Target, a PadR family transcriptional regulator from Erysipelotrichales: MIVNDRFFKFEMLILAILSQHDASSEELLASLQSQNILNIKEGQLLTSLYFFLESHLISKYDMYDDIYYHIEKSGLVRLDTLKRQYQQTTEAIEVILNHEK
Starting binder, a three-helix minibinder: NSSEYKEEFEELLKEAEKKLKEFAQAAKGHKAAQKLARKIKRYIEDVKEFIKEIESEEEFRRLIKVAVEMFKDALERLAKILNQ

In silico complex, binder last:
Amino acid sequence: MIVNDRFFKFEMLILAILSQHDASSEELLASLQSQNILNIKEGQLLTSLYFFLESHLISKYDMYDDIYYHIEKSGLVRLDTLKRQYQQTTEAIEVILNHEK
Amino acid sequence: NSSEYKEEFEELLKEAEKKLKEFAQAAKGHKAAQKLARKIKRYIEDVKEFIKEIESEEEFRRLIKVAVEMFKDALERLAKILNQ
């Protein structure tokens, strides 16, 4: 509901990056901000990461004087679900926007 | 009461800022500790803006829970760096 509206906006993208490699919050922020249309603040990112930790979708460890995050199997399952939902949503939007002749 | 939950969170942030000031004094000359302290400070600043948009008691409580865990982890890590 309310939490979903705020955090799931970037949930799929954060999990997708972590599925490619472990990353610090600074590396995740840089990756997300490199997309000109994505504007995420570090506080939003950290809050999302700690929800993922609470839900056991990711884990954390110390490295290079920073905290690094690692996607767990449950996080990979969640990512797959989010990808499917994104595809279904995109298809529905295309149907509505595409006024068939 | 929604004002009571906001007061609780503001007290949490105030406590975190106080702890951060104590560690910042000790962090002079410690590059890694200064970097972490700045991250904690930025998180506090962002969360203060973020809570202005929160209207649900449930959302406040969840945010407080994860913020406490984030601060705990970060302050413990800062103390670890300073004890090296």

Nothing here has been measured: the structures and the effects on binding are all computed.

### Ala32 and Val66

What happens when lysine takes the place of Ala32 on the binder's second helix, and alanine the place of Val66 on its third? Predicted binding stays about level, so the starting design remains the running best. Ala32 has no steady target contact, while Lys32 forms a salt bridge with the target's Asp65. Val66 packs against the target's Tyr50 and Phe51; the smaller Ala66 keeps only Tyr50. A gained charge pair may offset lost packing, but the paired changes cannot show this.

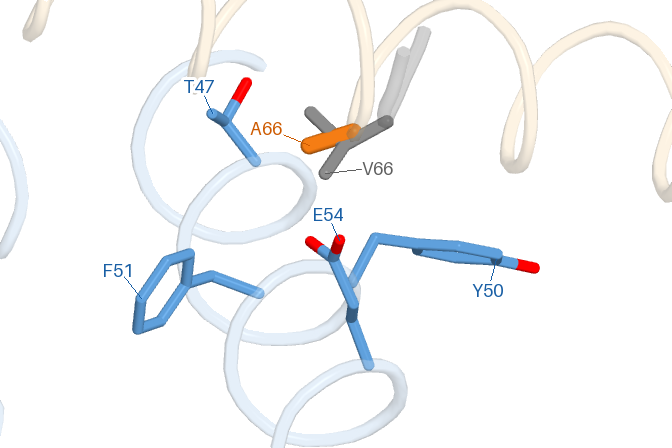
Alanine in place of Val66, near the target's Thr47, Tyr50, Phe51 and Glu54, with the old side chain gray, the new one orange and the target's residues blue. In every panel, a dashed line is a polar contact in that particular model; the text goes by what most predictions agree on, which may be fewer bonds.

### Lys35

Does it matter which positive side chain sits at position 35, on helix 2? With arginine in place of Lys35, computed binding hardly moves, and the running best stands. Lys35 pairs with the target's Glu26, whereas Arg35 holds no steady target contact. Elsewhere, the binder's Leu63 gains packing on the target's Phe7. The Glu26 salt bridge seems to contribute little from this position.

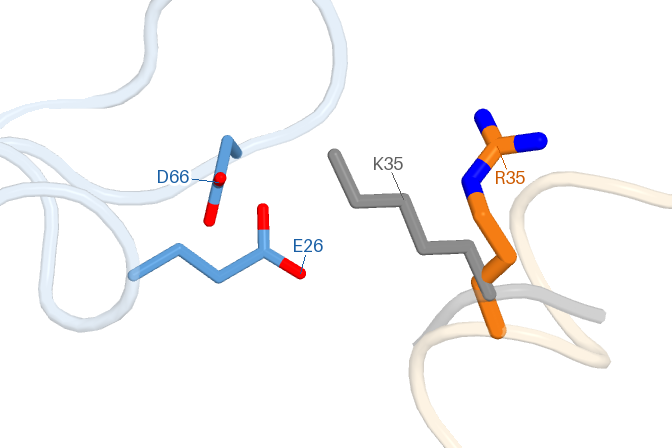
Arginine in place of Lys35, with the target's Glu26 and Asp66.

### Tyr43

How much can one hydroxyl group matter? Phenylalanine in place of Tyr43, on helix 2, is disfavored by the calculation, and the running best is kept. Tyr43 packs on the target's Gly43 and Leu46. The model gives no reliable placement for Phe43, so its contacts cannot be compared. Phenylalanine is the less polar ring, which may count here, though no hydrogen bond from Tyr43 is seen to the target.

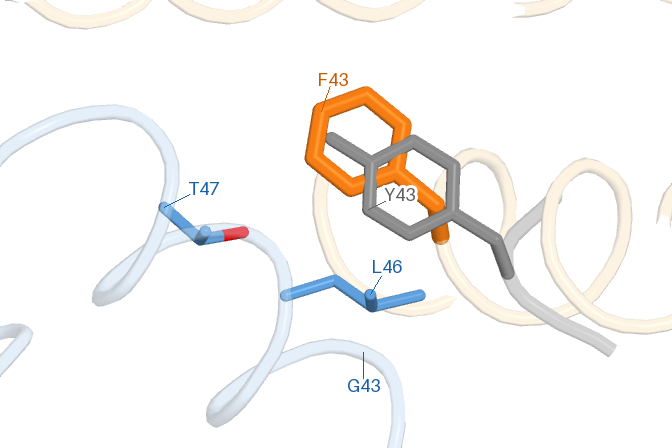
Phenylalanine in place of Tyr43, with the target's Gly43, Leu46 and Thr47.

### Tyr43 and Met70

What if the ring at position 43 grows instead, with tryptophan in place of Tyr43, while isoleucine replaces Met70 on helix 3? This pair is predicted to boost binding, and the design becomes the running best. Trp43 keeps the packing on the target's Gly43 and Leu46 and adds a hydrogen bond to Thr47. Ile70 touches the same target residues as Met70, Leu46 and Tyr50. A large ring that can also hydrogen bond plausibly suits this spot, but the share owed to Ile70 is unknown.

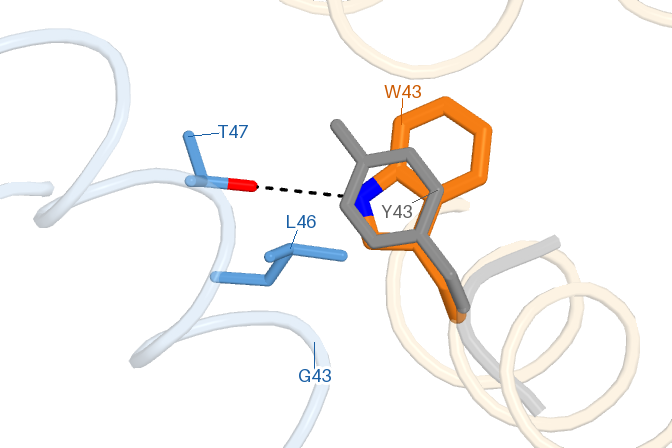
Tryptophan in place of Tyr43, with the target's Gly43, Leu46 and Thr47.

### Lys35 and Glu55

Can two charged side chains be cut back to alanine, one at Lys35 and one at Glu55, in the loop after helix 2? Predicted binding is essentially unchanged, and the running best stays put. Lys35 gives up its salt bridge with the target's Glu26, and Glu55 its packing on the target's Arg6; neither alanine makes a steady contact. The binder's Glu59 gains packing on Phe7. Neither lost contact appears to carry much weight.

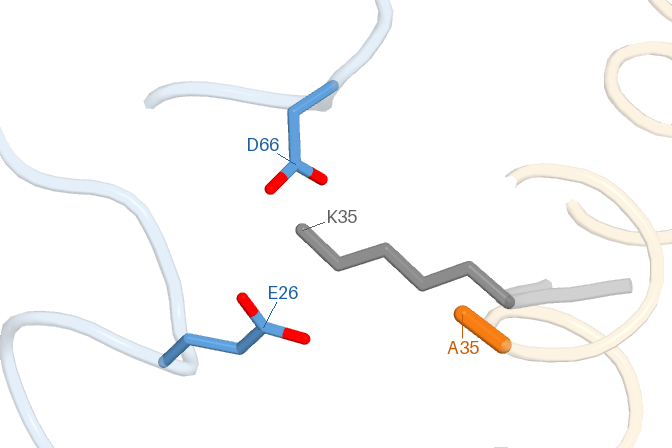
Alanine in place of Lys35, with the target's Glu26 and Asp66.

### Arg62 and Arg77

Both arginines sit on helix 3. What follows when histidine replaces Arg62 and lysine replaces Arg77? Computed binding goes down sharply, and the design is set aside. His62 still packs on the target's Phe51 but loses a salt bridge with Asp5. Lys77 keeps its salt bridge with the target's Asp62, yet loses a hydrogen bond to the backbone of Asp65 and packing on Asp65, Asp66 and Ile67. The binder's Asp73 also stops packing on Tyr50. Positive charge alone may not replace arginine's wider reach, though the two changes are not separated.

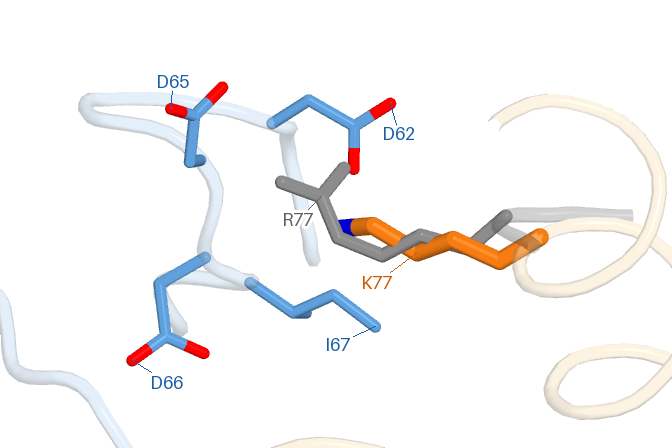
Lysine in place of Arg77, with the target's Asp62, Asp65, Asp66 and Ile67.

### Asp46

What does a reversal of charge do at Asp46, on helix 2? Arginine in its place is computed to be very unfavorable, so the running best is retained. Asp46 packs on the target's Lys41 and Gly43, and its side chain hydrogen bonds to the backbone of Gly43. Arg46 has no dependable modelled position. A likely reason is charge: aspartate suits a neighboring lysine, and arginine would be repelled by it.

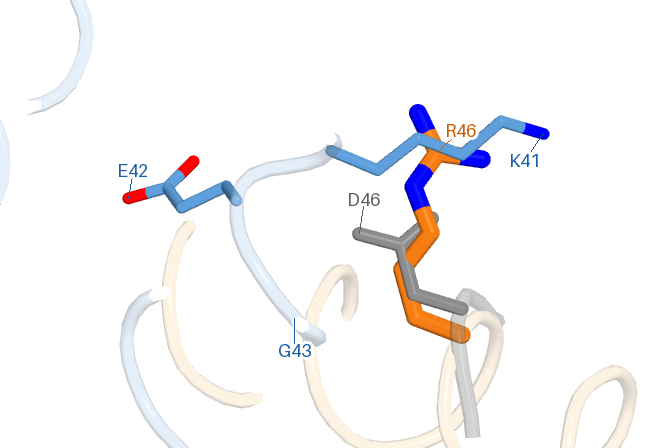
Arginine in place of Asp46, laid onto the earlier design's pose, with the target's Lys41, Glu42 and Gly43.

### Leu63 and Arg77

Suppose glutamine replaces Leu63 and glutamate replaces Arg77, both on helix 3. Is the result better or worse? Predicted binding is far weaker, and the design is dropped. Leu63 makes only slight contact with the target's Thr47 and Phe51. Arg77 has much more to lose: a salt bridge with Asp62, a hydrogen bond to the backbone of Asp65, and packing on Asp65, Asp66 and Ile67. Neither new side chain is placed reliably. Negative charge beside these aspartates probably hurts, but the glutamine may share the blame.

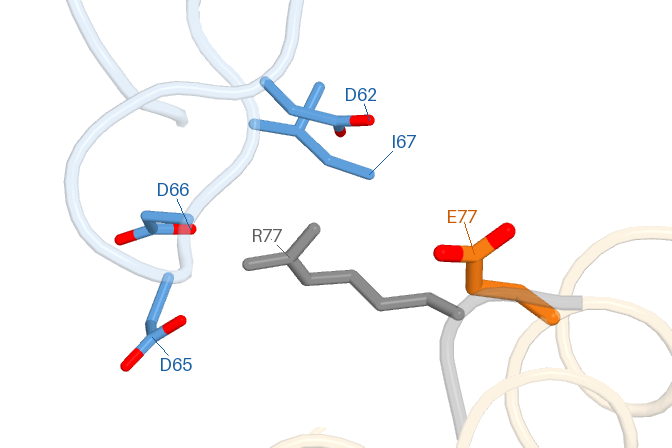
Glutamate in place of Arg77, with the target's Asp62, Asp65, Asp66 and Ile67.

### Ile54 and Asp73

Is there room for tyrosine in place of Ile54, in the loop, alongside glutamine in place of Asp73, on helix 3? The calculation strongly disfavors the pair, leaving the running best as it was. Ile54 packs on the target's Phe7. Asp73 packs on and hydrogen bonds to Tyr50, and forms a salt bridge with Lys60. The new side chains have no trustworthy placement. Glutamine is uncharged and cannot keep that salt bridge, a possible cause that the tyrosine change obscures.

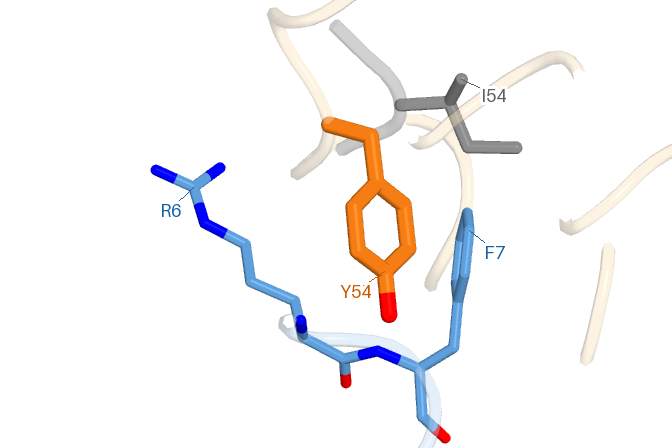
Tyrosine in place of Ile54, with the target's Arg6 and Phe7.

### Glu53 and Glu59

What if tyrosine replaces Glu53, near the end of helix 2, and arginine replaces Glu59, on helix 3? Computed binding shows no real change, and the design is not carried forward. The backbone of residue 53 loses its hydrogen bond to the target's Arg6, and Tyr53 only grazes Val3. Glu59 pairs with Arg6 but lies near the like-charged Asp5; Arg59 pairs with Asp5 instead. One salt bridge seems to stand in for another.

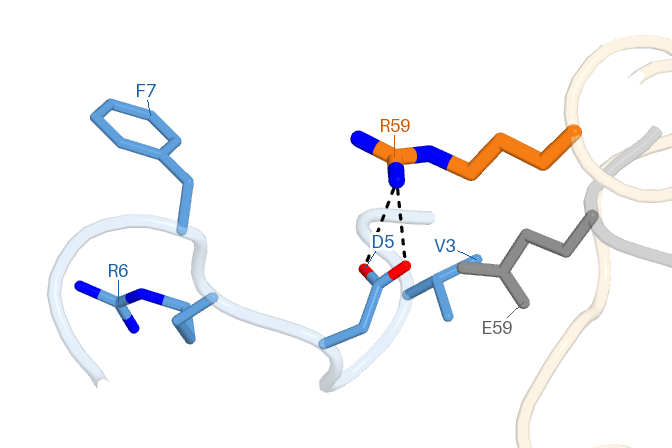
Arginine in place of Glu59, with the target's Val3, Asp5, Arg6 and Phe7.

### Lys6

Can a residue with no steady target contact affect the prediction? Glutamate in place of Lys6, on helix 1, is computed to be favorable, and this design is the new running best. Position 6 makes no steady contact before or after. Elsewhere, the salt bridge with the target's Glu26 passes from the binder's Lys35 to Lys39, which loses a hydrogen bond to Ser25. Trp43 exchanges its hydrogen bond to Thr47 for one to Glu42, and packs there too. These shifts accompany the gain but do not clearly explain it.

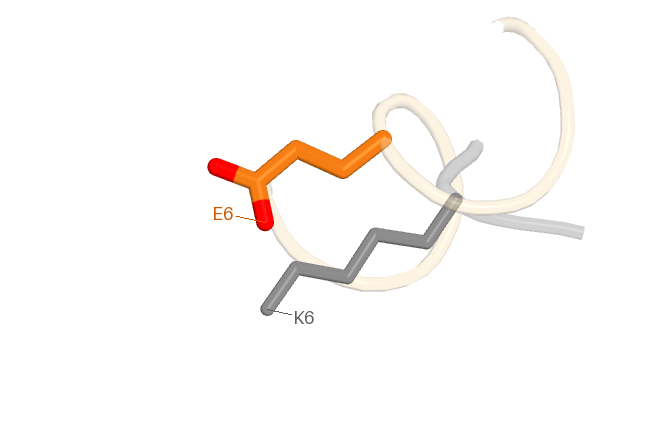
Glutamate in place of Lys6, where no target residue is close enough to be drawn.

### Asp46 and Phe50

How does helix 2 fare with glycine in place of Asp46 and methionine in place of Phe50? Predicted binding falls a long way, and the running best remains. Gly46 scarcely meets the target's Gly43, losing the hydrogen bond to its backbone and the packing on Lys41. Met50 still packs on Phe7, Gln44 and Thr47, as Phe50 does. Trp43 loses its contacts with Glu42, while new salt bridges link Lys35 to Glu26 and Glu59 to Arg6. The missing aspartate side chain is a plausible cause, but methionine is not cleared.

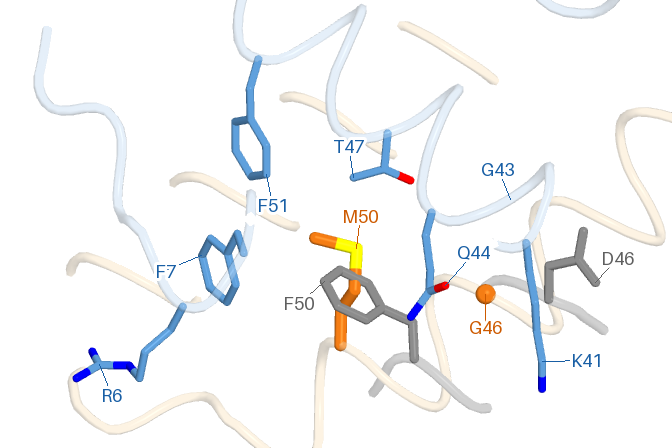
Methionine in place of Phe50 and glycine in place of Asp46, with the target's Arg6, Phe7, Lys41, Gly43, Gln44, Thr47 and Phe51.

### Lys39 and Ile54

Could greasy isoleucine serve in place of Lys39, on helix 2, with alanine in place of Ile54, in the loop? This design is predicted to diminish binding severely and goes no further. Lys39 packs on the target's Glu26 and forms a salt bridge with it; Ile54 packs on Phe7. Neither replacement is modelled with confidence. Isoleucine cannot pair with an acid, which may matter, but the smaller loop residue changes at the same time.

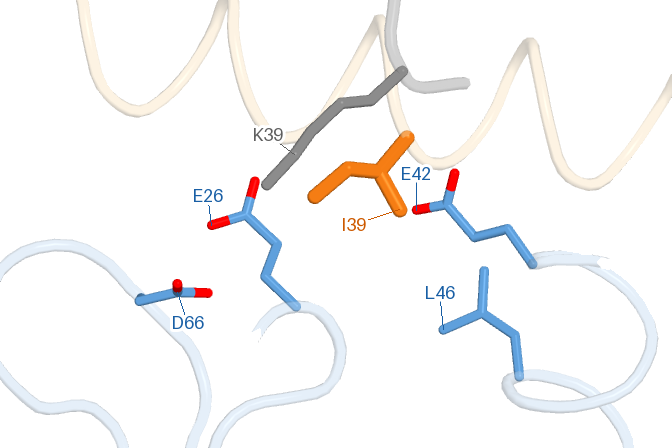
Isoleucine in place of Lys39, with the target's Glu26, Glu42, Leu46 and Asp66.

### Glu53 and Asp73

What becomes of binding when asparagine replaces Glu53 and alanine replaces Asp73? It is computed to be much weaker, so the running best holds. Glu53 has a salt bridge with the target's Lys9. Asp73 has one with Lys60, besides packing on and hydrogen bonding to Tyr50. The new side chains lack a reliable pose. Both changes remove a negative charge facing a lysine, a likely but undivided cost.

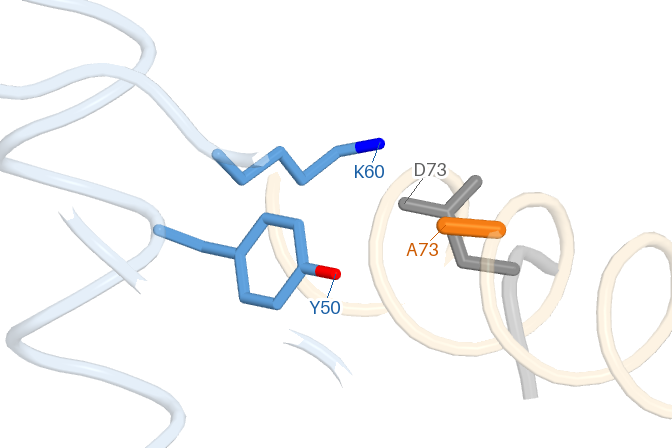
Alanine in place of Asp73, with the target's Tyr50 and Lys60.

### Phe50 and Glu55

Will a polar side chain do in place of Phe50? Here glutamine takes that position and methionine replaces Glu55. Predicted binding is weaker, and the design is not adopted. Phe50 packs on the target's Phe7, Gln44 and Thr47; Gln50 keeps only Phe7. Met55 still packs on Arg6 but loses the salt bridge. Trp43 swaps its Glu42 contacts for a hydrogen bond to Thr47, Leu63 loses packing on Thr47, Lys39 gains a hydrogen bond to Ser25, and Glu59 gains a salt bridge with Arg6. Reduced packing by the polar glutamine may be the main loss.

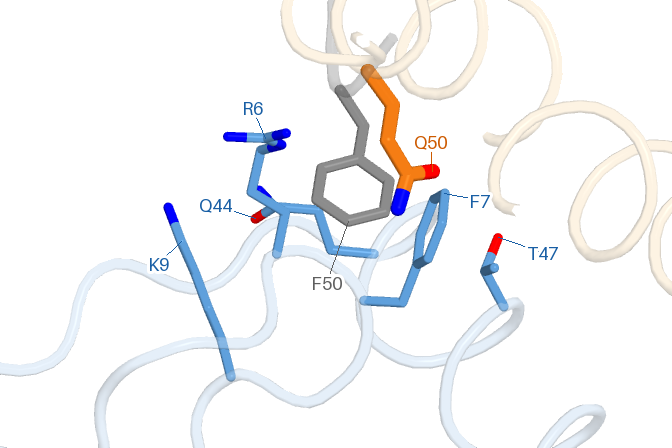
Glutamine in place of Phe50, with the target's Arg6, Phe7, Lys9, Gln44 and Thr47.

### Ile54 and Glu55

What if the loop changes at both Ile54, to valine, and Glu55, to lysine? Computed binding goes up, and this design becomes the running best. Yet contacts disappear: Ile54 gives up packing on the target's Phe7, Glu55 its packing and salt bridge with Arg6, and the binder's Arg42 its salt bridge with Glu42. Neither new side chain has a steady target contact. The listed contacts therefore do not explain the gain, nor show which change brings it.

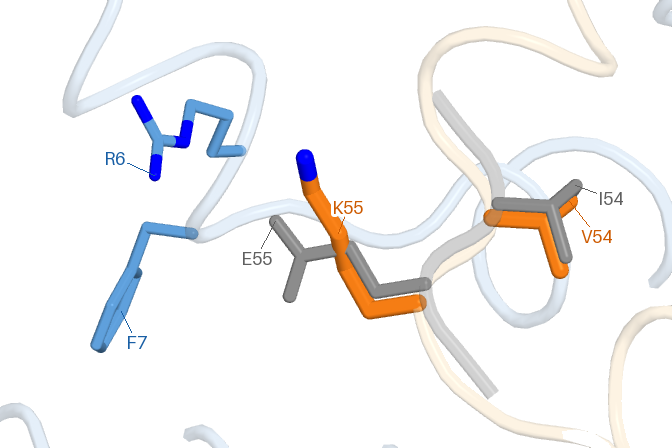
Valine in place of Ile54 and lysine in place of Glu55, with the target's Arg6 and Phe7.

### Trp43

Can a long, charged chain stand in for the ring at Trp43? Lysine there is strongly disfavored by the calculation, and the running best is unchanged. Trp43 hydrogen bonds to the target's Glu42 and packs on Glu42, Gly43 and Leu46. Lys43 keeps Glu42 and Leu46 and gains a salt bridge with Asp66, but the whole pose shifts. Asp46 loses Lys41 and Gly43 and ends up near the like-charged Glu42. New packing by Val47 on Leu46 and Phe50 on Gly43 does not make up for this. The loss of the broad aromatic surface is a likely reason.

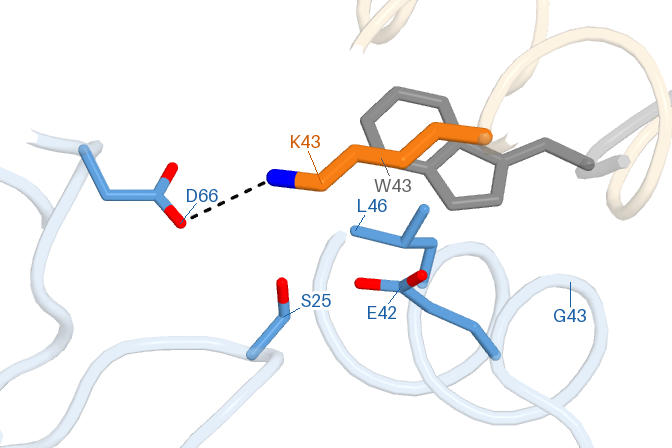
Lysine in place of Trp43, with the target's Ser25, Glu42, Gly43, Leu46 and Asp66.

### Ile44 and Phe50

Does position 50 need a ring, or just a greasy side chain? Isoleucine replaces Phe50, and valine replaces Ile44, also on helix 2. The pair is predicted to weaken binding, so the running best is kept. Position 44 has no steady target contact either way. Ile50 packs on the target's Gln44 and Thr47, as Phe50 does, and adds Phe7. Trp43 again trades its Glu42 contacts for a hydrogen bond to Thr47, Leu63 loses Thr47, and salt bridges appear from Lys39 to Asp66 and Glu59 to Arg6. The missing ring may matter, though the contacts at position 50 do not show why.

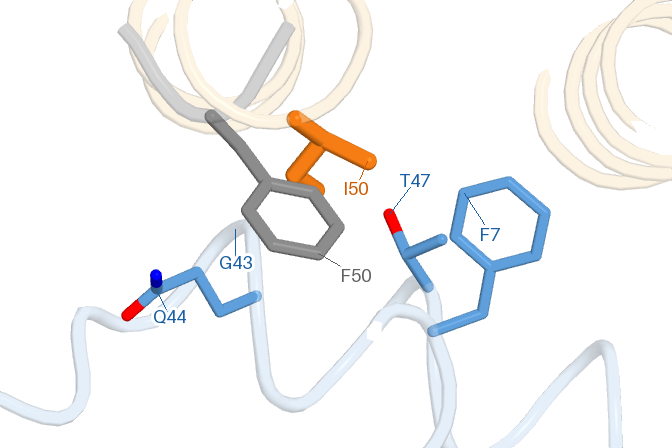
Isoleucine in place of Phe50, with the target's Phe7, Gly43, Gln44 and Thr47.

### What this target wants from a binder

The best design overall carries Glu6, Trp43, Val54, Lys55 and Ile70, and its predicted binding is far stronger than the start's: NSSEYEEEFEELLKEAEKKLKEFAQAAKGHKAAQKLARKIKRWIEDVKEFIKEVKSEEEFRRLIKVAVEIFKDALERLAKILNQ

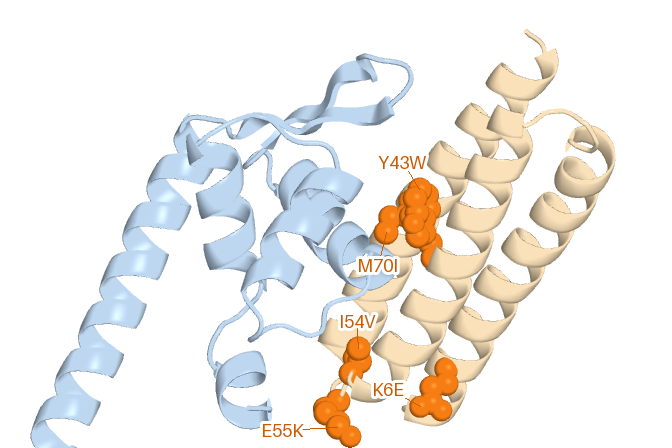
The whole final complex, with the target pale blue, the binder pale orange, and the side chains that differ from the start as orange spheres.

The predictions favor a binder whose second helix offers a large aromatic at position 43, against the target's Glu42, Gly43 and Leu46. Tryptophan is the best choice seen, though it arrives together with Ile70; phenylalanine and lysine each do worse on their own. Position 46 calls for aspartate, close to Lys41 and the backbone of Gly43. Arginine alone is very costly there, and glycine fares badly in company with another change. At position 50, phenylalanine outlasts methionine, glutamine and isoleucine, but each came with a second change.

On the third helix, the predictions lean toward a greasy residue at position 70, against Leu46, Thr47 and Tyr50; aspartate at position 73, near Tyr50 and Lys60; and arginine at position 77, by the strand and its acidic approach. Replacements at 73 and 77 always fail, but never alone, so these are strong hints rather than proof. The same caution covers keeping lysine at position 39, opposite Glu26.

Other positions look forgiving. Position 35 tolerates arginine, and also alanine alongside another change. The gains at position 6 and in the loop at 54 and 55 come without new direct contacts from those residues, so a count of contacts is a poor guide there. Above all, the predictions advise against placing positive charge by Lys41, negative charge by the acidic stretch from Asp62 to Asp66, or a flexible charged chain where the aromatic at position 43 belongs.